User: The site on this protein adenylyltransferase combines greasy helical side chains, a few charged ones and a loop with exposed backbone. How does a nanobody cover the hydrophobic surface while satisfying the polar groups around it?

Target sequence: MITLEDARRVIREHFDELRKLYGVKDIEIFGSYARNEQRTDSDLDLLVEFEQPVGLLTISMLQVHLSELLGVEVDVVPKNSLRKELWDEVSREAVKV

Starting nanobody: QVQLQESGGGLVQAGGSLRVSCAASGRTSGIPITAWFRQAPGKEREFLAAMTSLGYTGYGDSVRGRFTISRDYAKNSVDLQLDGLRPEDTAVYYCAAESRITVGGVLTVAYYWGQGTQVTVSS

Backbone model:
Amino acid sequence: MITLEDARRVIREHFDELRKLYGVKDIEIFGSYARNEQRTDSDLDLLVEFEQPVGLLTISMLQVHLSELLGVEVDVVPKNSLRKELWDEVSREAVKV
Amino acid sequence: QVQLQESGGGLVQAGGSLRVSCAASGRTSGIPITAWFRQAPGKEREFLAAMTSLGYTGYGDSVRGRFTISRDYAKNSVDLQLDGLRPEDTAVYYCAAESRITVGGVLTVAYYWGQGTQVTVSS
């Protein structure tokens, strides 16, 4: 089980690669990892902003790539797809990478 | 626009191998993801493998270890090597690309699909 700071460090170390491959502009962590409440089976929830529009294939490949780098299951939510009802909650807890 | 054409399908005995190829033509620069899917009769289209423009690969769980996606730079194609074939692998194999297109001045995600190539595995 990795910590919030472990996840931030690994993502930062690979950020240039993620930008080149997937057009990633910004990544924030939210959910149980951002609150330090994660369990061994918890997904790492990421809020991701992209430089250009992306589709489901790009999002899926980014999830696979990050899951392999981090050794945990990763759930990518594009920032522009976040449901309006969740904006305040996610924005309050999200931690910049 | 992008056109995708699959080739390399055919009839093969169980345990055999085939290589299917996806050739892209048209405005092919900047395609971030190319993928392979398959669809057997009466089933939903199933993700098999994908490759990014810089060569990172991902695989569906059902085919991990048996199928290998690769790029042929000489042919400008994305290929899928099918090893250890079983009758259950019988399907139409489709190539797909995720790209972007401008619609009414707005950059929009676009998907392109080939016509498919039949792979039939006999017992």
């Amino acid at each position: 089980m990795i910590t919030l700071e472990d996840a931030r460090r690994v993502i930062r170390e690979h950020f240039d690669e993620l930008r080149k491959l997937y057009g990633v502009k910004d990544i924030e962590i939210f959910g149980s990892y951002a609150r330090n409440e994660q369990r061994t089976d918890s997904d790492l929830d990421l809020l991701v902003e992209f430089e250009q529009p992306v589709g489901l294939l790009t999002i899926s490949m980014l999830q696979v790539h990050l899951s392999e780098l981090l050794g945990v299951e990763v759930d990518v939510v594009p920032k522009n797809s976040l449901r309006k009802e969740l904006w305040d909650e996610v924005s309050r807890e999200a931690v910049k990478v | 626009q992008v056109q995708l054409q699959e080739s390399g399908g055919g009839l093969v005995q169980a345990g055999g191998s085939l290589r299917v190829s996806c050739a892209a033509s048209g405005r092919t620069s900047g395609i971030p993801i190319t993928a392979w899917f398959r669809q057997a009769p009466g089933k939903e289209r199933e993700f098999l493998a994908a490759m990014t423009s810089l060569g990172y690969t991902g695989y569906g769980d059902s085919v991990r270890g048996r199928f290998t996606i690769s790029r042929d730079y000489a042919k400008n194609s994305v290929d899928l090597q099918l090893d250890g074939l079983r009758p259950e692998d019988t399907a139409v194999y489709y190539c797909a690309a995720e790209s972007r297109i401008t619609v009414g001045g707005v950059l929009t995600v676009a998907y392109y699909w080939g016509q498919g190539t039949q792979v039939t595995v006999s017992s």

Expert: Every structure and binding outcome here comes from prediction, and none from measurement. Numbering runs sequentially along each chain, with no antibody scheme, and all mutations are in the binder.

In the starting model, the binder's CDR1 and CDR2 lie against helices bearing the target's Leu21, Leu57, Met61, His65 and Glu68. CDR3 follows the target's loop from Gln52 to Gly55 and reaches the start of the next helix.

User: What happens to binding when the binder carries arginine in place of Ile33?

Expert: Binding probably deteriorates sharply. Ile33, in CDR1, rests against the target's Leu57, Thr58 and Met61, and with arginine no reliable complex emerges. A long, charged side chain is likely hard to bury on this mostly nonpolar patch.

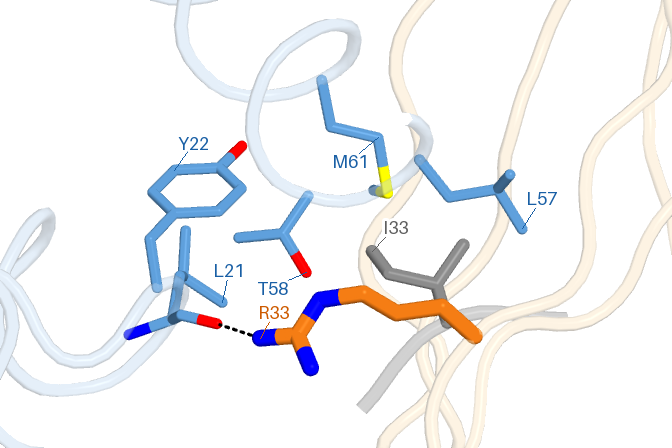
Arginine in place of Ile33 near the target's Leu57, Thr58 and Met61, with the old side chain gray, the new one orange and target residues blue. Only one of the repeated predictions is pictured each time, with dashes for its possible hydrogen bonds; the text counts only contacts that most of the models share.

User: Does binding get better or worse with tyrosine in place of Ile33?

Expert: Much worse, most likely. Again the model finds no convincing way to dock the binder. Tyrosine is uncharged, so charge cannot be the whole story, and the space beside the target's Leu57 and Met61 may be too small for either replacement. Ile33 stays.

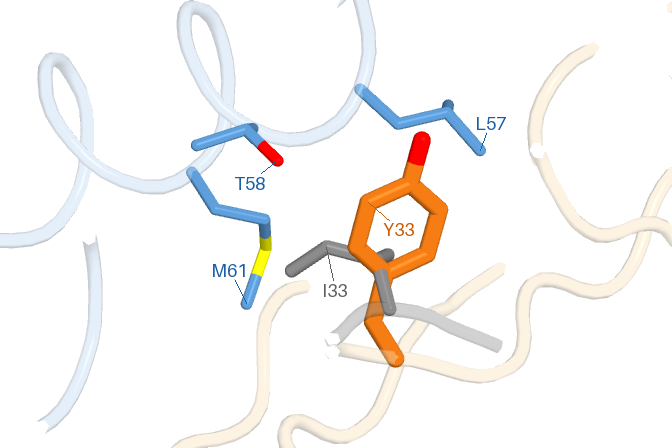
Tyrosine in place of Ile33, laid onto the earlier design's pose, with the target's Leu57, Thr58 and Met61.

User: How does the variant with serine in place of Gly58 compare with the best design so far?

Expert: It is predicted to bind more tightly. Gly58, in CDR2, only grazes the target's Met61, whereas serine sits against it. The binder's Thr52 also trades its contact with the target's Tyr22 for one with Met61. A small side chain seems to fill spare room around the methionine, and this variant becomes the best design so far.

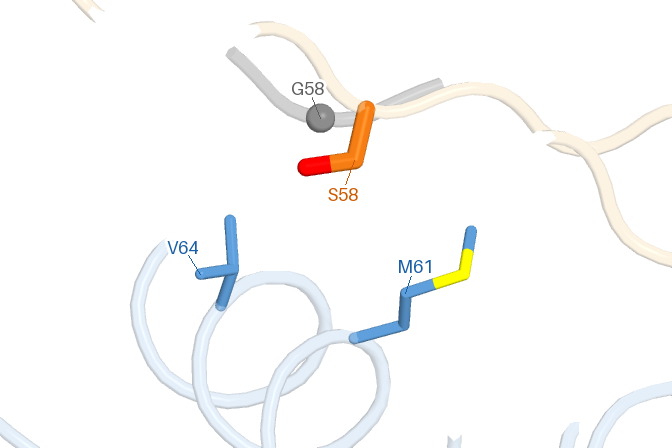
Serine in place of Gly58, with the target's Met61 and Val64.

User: Is alanine in place of Val109 beneficial, detrimental or neutral?

Expert: Strongly detrimental, by prediction. Val109, in CDR3, lies along the target's Pro53, Val54 and Gly55, and the alanine variant has no dependable binding arrangement. Removing two methyl groups probably leaves too little side chain to cover that loop.

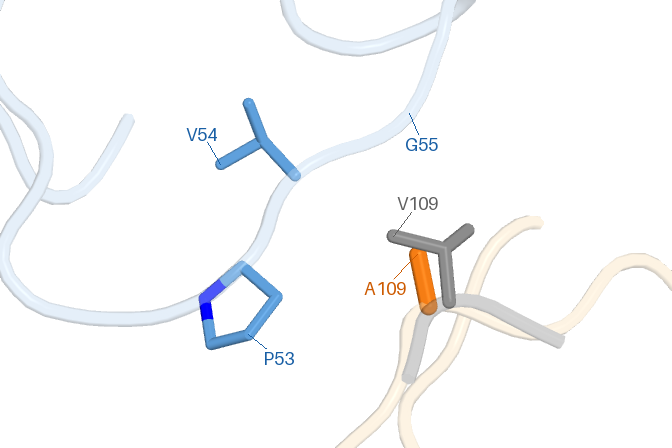
Alanine in place of Val109, with the target's Pro53, Val54 and Gly55.

User: Would isoleucine in place of Glu98 bind less well than the best design so far?

Expert: Yes, it is expected to bind far less well. Glu98, in CDR3, hydrogen-bonds to the target's backbone at Gly55, Leu56, Leu57 and Thr58, and also to the Thr58 side chain. A helix's first turn has unpaired NH groups and a partial positive charge, which suit a carboxylate. Isoleucine cannot cap the helix in this way, which may be why no credible complex forms.

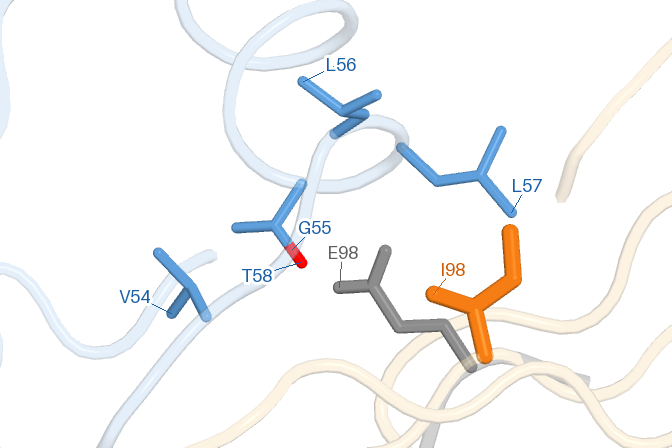
Isoleucine in place of Glu98, laid onto the earlier design's pose, with the target's Val54 through Thr58.

User: Does binding survive aspartate in place of Tyr111 intact?

Expert: No, predicted binding weakens greatly. Tyr111, in CDR3, hydrogen-bonds to the backbone of the target's Leu56, while aspartate makes no lasting contact and the binder shifts. The binder's Leu107 and Thr108 pick up contacts with Leu56, but its Glu98 loses the hydrogen bond there, its Arg100 loses the one to the target's Gln52, and its Leu54 leaves the target's Lys20. The tyrosine's reach appears to help hold CDR3 in position.

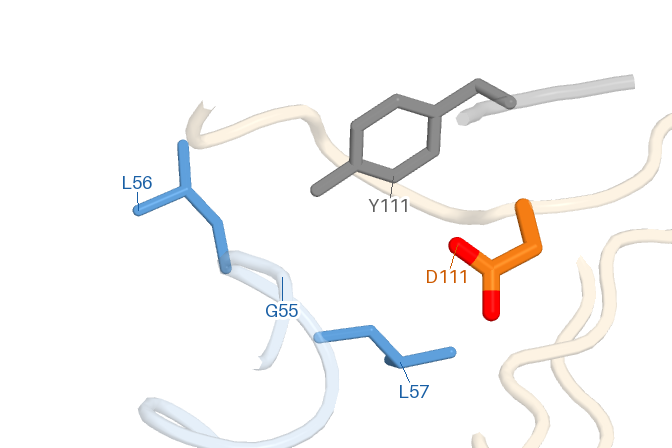
Aspartate in place of Tyr111, with the target's Gly55, Leu56 and Leu57.

User: What happens with three mutations together: methionine in place of Leu54, leucine in place of Ser58 and glutamine in place of Leu107?

Expert: Binding probably falls off steeply. Beforehand, Leu54 in CDR2 touches the target's Lys20 and Leu21, Ser58 touches its Met61, and Leu107 in CDR3 touches its Gln52 and Pro53. Afterward, the binder cannot be placed with confidence. Leucine might crowd Met61, or glutamine might cover the proline poorly, but no single mutation can be blamed. None is kept.

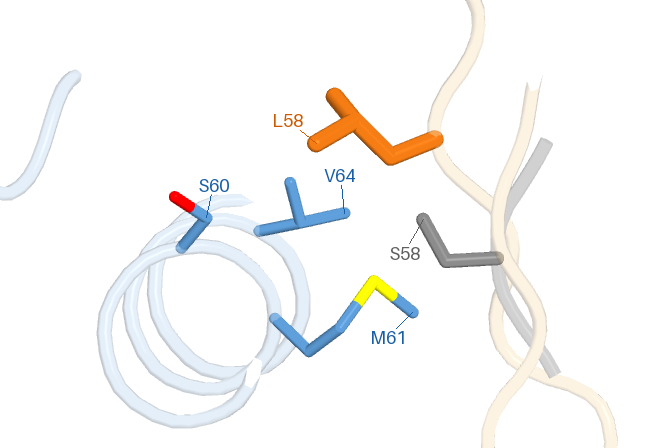
Leucine in place of Ser58, with the target's Ser60, Met61 and Val64.

User: Is binding better or worse with phenylalanine in place of Ala50?

Expert: Far worse, most likely. Ala50, in CDR2, already reaches the target's Met61 with just a methyl group, and phenylalanine leaves the docking unresolved. An aromatic ring often pairs well with methionine, but here there is probably no room for one.

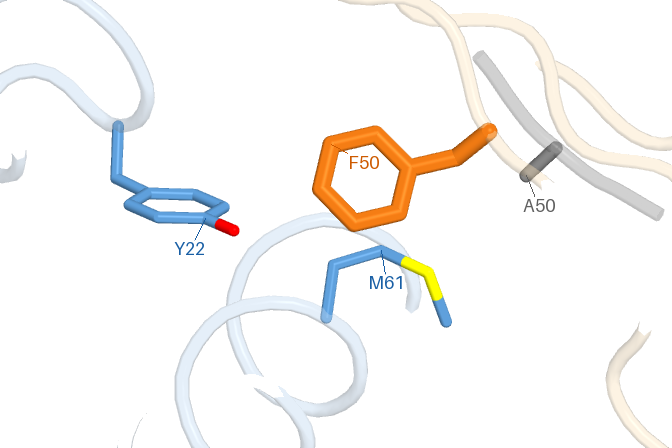
Phenylalanine in place of Ala50, with the target's Tyr22 and Met61.

User: How does methionine in place of Tyr56 compare with the best design so far?

Expert: It is modelled as binding much more weakly. Tyr56, in CDR2, lies against the target's Leu21, Met61 and His65 and hydrogen-bonds to its Glu68. Methionine keeps only the Leu21 and His65 contacts. It has no donor to offer the glutamate, a plausible cause of the loss.

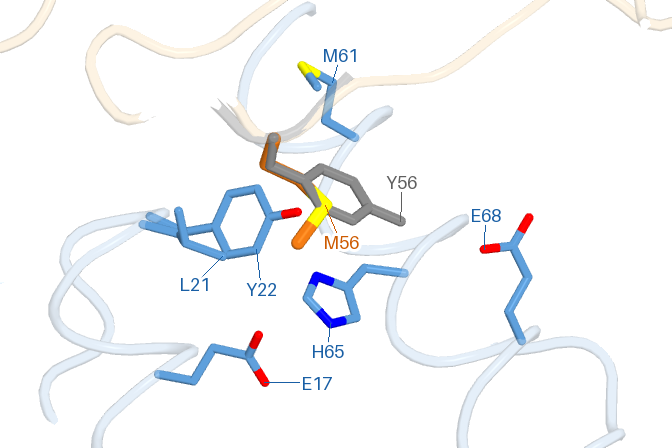
Methionine in place of Tyr56, with the target's Leu21, Met61, His65 and Glu68.

User: How would you label glutamine in place of Glu98, tyrosine in place of Val109 and asparagine in place of Tyr111, all at once?

Expert: Heavily detrimental, according to the prediction. These three CDR3 residues together hold the target from Pro53 to Thr58, and the variant yields no trustworthy complex. Glutamine removes the charge at the helix start, tyrosine adds bulk against the loop, and asparagine may be too short to reach the target's Leu56. Their separate effects cannot be untangled.

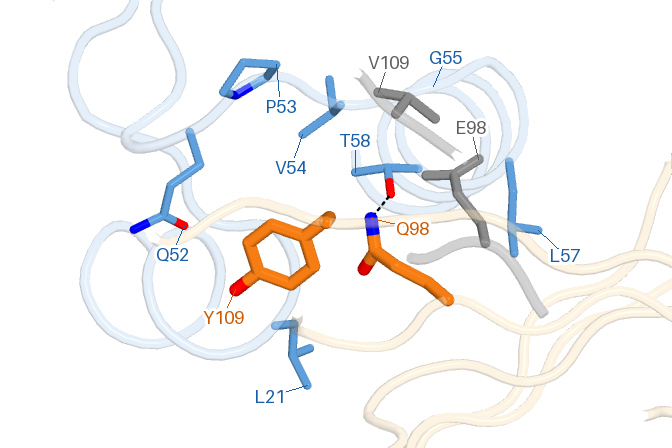
Glutamine in place of Glu98 and tyrosine in place of Val109, with the target's Gln52 through Gly55, Leu57 and Thr58.

User: Would leucine in place of Tyr56 bind less well?

Expert: Yes, the prediction is for much weaker binding. The tyrosine's contacts give way to no reliable arrangement at all. Like methionine, leucine cannot hydrogen-bond to the target's Glu68, which suggests that hydrophobic contact is not enough here.

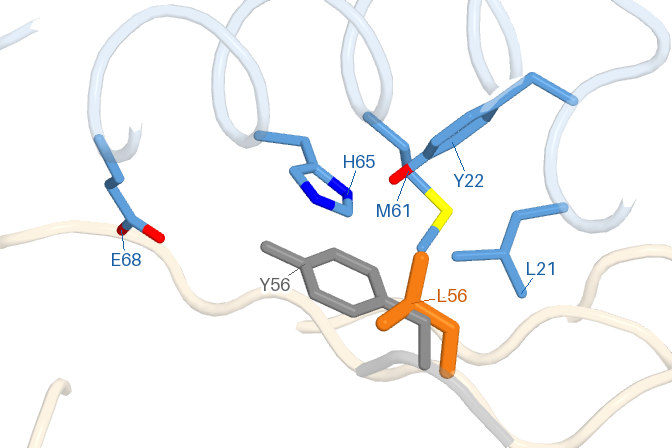
Leucine in place of Tyr56, with the target's Leu21, Met61, His65 and Glu68.

User: Does binding survive arginine in place of Tyr56?

Expert: Yes, and it is predicted to improve. Arginine keeps the contacts with the target's Leu21 and His65, adds a hydrogen bond to His65 and forms a salt bridge with Glu68. It gives up the Met61 contact, as methionine does, so the polar partners probably make the difference. Arg56 joins Ser58 in the best design so far.

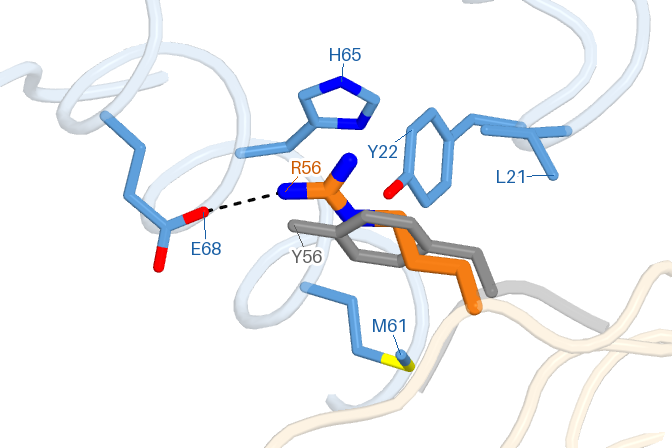
Arginine in place of Tyr56, with the target's Leu21, Met61, His65 and Glu68.

User: What happens to binding with isoleucine in place of Val109?

Expert: It probably deteriorates. Isoleucine touches the same target residues as valine, Pro53 through Gly55, but the binder's Arg100 no longer lies against Pro53. The extra carbon may nudge that neighbor aside, though the evidence is thin. This variant is not carried forward.

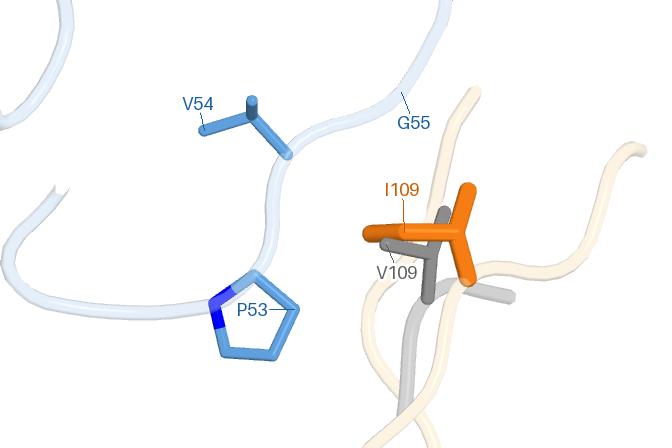
Isoleucine in place of Val109, with the target's Pro53, Val54 and Gly55.

User: Better or worse with asparagine in place of Thr52?

Expert: Considerably worse, most likely. At this CDR2 position both side chains touch the target's Met61, and in the variant the binder's Arg56 touches it too. The contacts do not explain the drop.

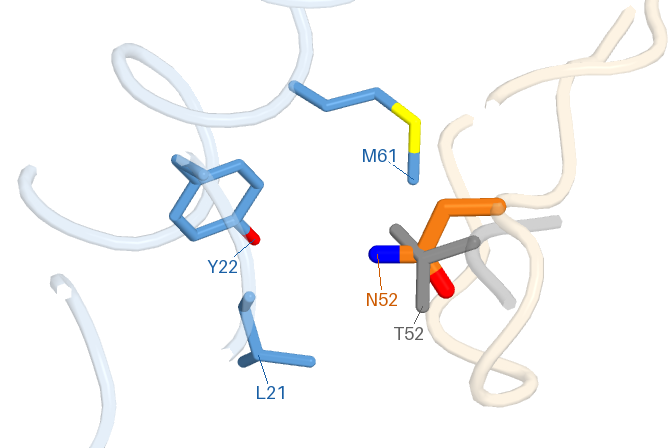
Asparagine in place of Thr52, with the target's Leu21, Tyr22 and Met61.

User: How does a variant with leucine in place of Pro32, histidine in place of Arg100 and isoleucine in place of Val109 compare with the best design so far?

Expert: It is computed to bind more tightly. Pro32, in CDR1, has no consistent target contact, while leucine brushes the target's Pro53 and Thr58. In CDR3, histidine keeps arginine's contact with the target's Gln52 and its hydrogen bond to the Pro53 backbone, but loses the Gln52 hydrogen bond and the packing against Pro53. Ile109 covers the same loop residues as valine.

The contacts offer no clear reason for the gain. Since isoleucine alone is unfavorable, the other mutations or their interplay presumably matter. All three pass into the best design so far.

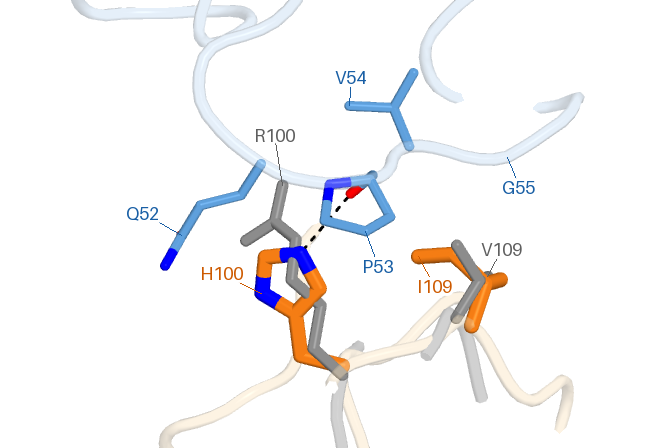
Isoleucine in place of Val109 and histidine in place of Arg100, with the target's Gln52, Pro53, Val54 and Gly55.

User: Is phenylalanine in place of His100 beneficial, detrimental or neutral?

Expert: Very detrimental, in the model. Phenylalanine still touches the target's Gln52 but loses the hydrogen bond to the Pro53 backbone. The binder's Leu107 also leaves Gln52, while its Leu32 gains a contact with the target's Val54. Arginine and histidine can both donate to a backbone carbonyl, so that ability is probably what is missing.

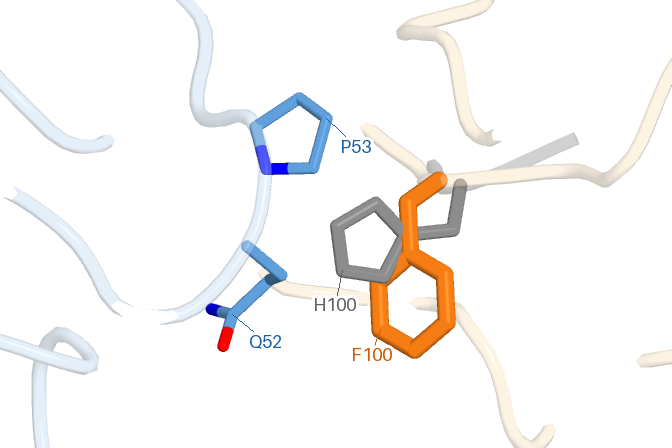
Phenylalanine in place of His100, with the target's Gln52 and Pro53.

User: Would valine in place of Ile33 bind less well?

Expert: No, it is expected to bind about as well. Valine preserves the contacts with the target's Leu57, Thr58 and Met61. A compact, branched, nonpolar side chain seems sufficient here, unlike the larger arginine and tyrosine. With no clear gain, Ile33 remains.

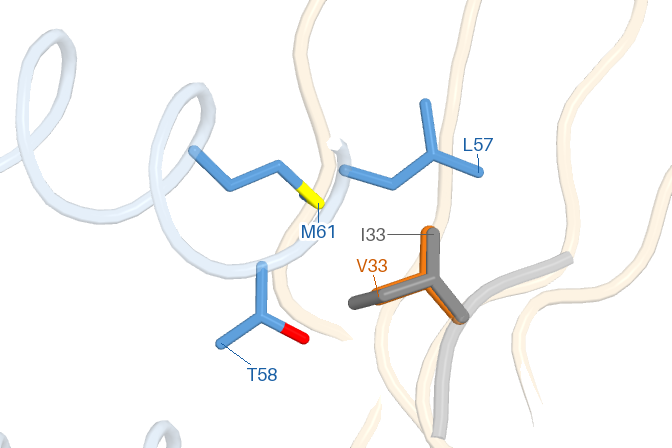
Valine in place of Ile33, with the target's Leu57, Thr58 and Met61.

User: Does binding survive phenylalanine in place of Glu98?

Expert: No, it is predicted to weaken severely. The binder docks differently, with the ring against the target's Leu57 and Met61 and all the glutamate's hydrogen bonds gone. As with isoleucine, a hydrophobic side chain apparently cannot replace the helix cap.

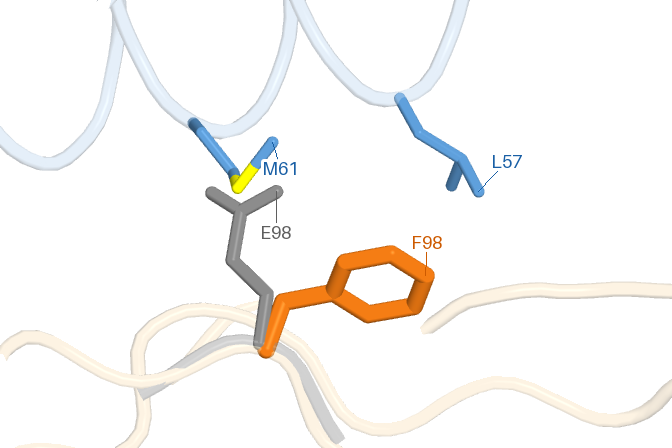
Phenylalanine in place of Glu98, with the old binder laid onto the new pose and the target's Leu57 and Met61 drawn.

User: Which design comes out best overall?

Expert: The one carrying Leu32, Arg56, Ser58, His100 and Ile109. Its predicted binding is far better than that of the starting nanobody, and its interface is modelled with confidence.

Final sequence: QVQLQESGGGLVQAGGSLRVSCAASGRTSGILITAWFRQAPGKEREFLAAMTSLGRTSYGDSVRGRFTISRDYAKNSVDLQLDGLRPEDTAVYYCAAESHITVGGVLTIAYYWGQGTQVTVSS

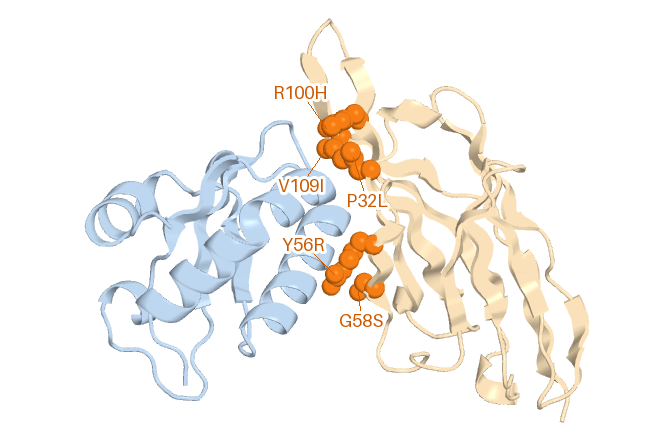
The whole final complex, with the target pale blue, the binder pale orange and the side chains that differ from the start as orange spheres.

User: What does this target want from a binder?

Expert: The predictions favor glutamate at binder position 98, capping the target's backbone from Gly55 to Thr58, with tyrosine at 111 reaching the target's Leu56. Along the target's loop, they favor a hydrogen-bond donor at binder position 100 and a branched hydrophobic residue at 109, where the choice between valine and isoleucine depends on the accompanying mutations.

Around the target's Met61, they favor compact binder side chains: isoleucine or valine at 33, alanine at 50, threonine at 52 and serine at 58. Binder position 56 does best with a long, positively charged donor that reaches the target's His65 and Glu68.

They disfavor bulk at binder positions 33 and 50, asparagine at 52, alanine at 109, aspartate at 111, and purely hydrophobic side chains at 56, 98 and 100.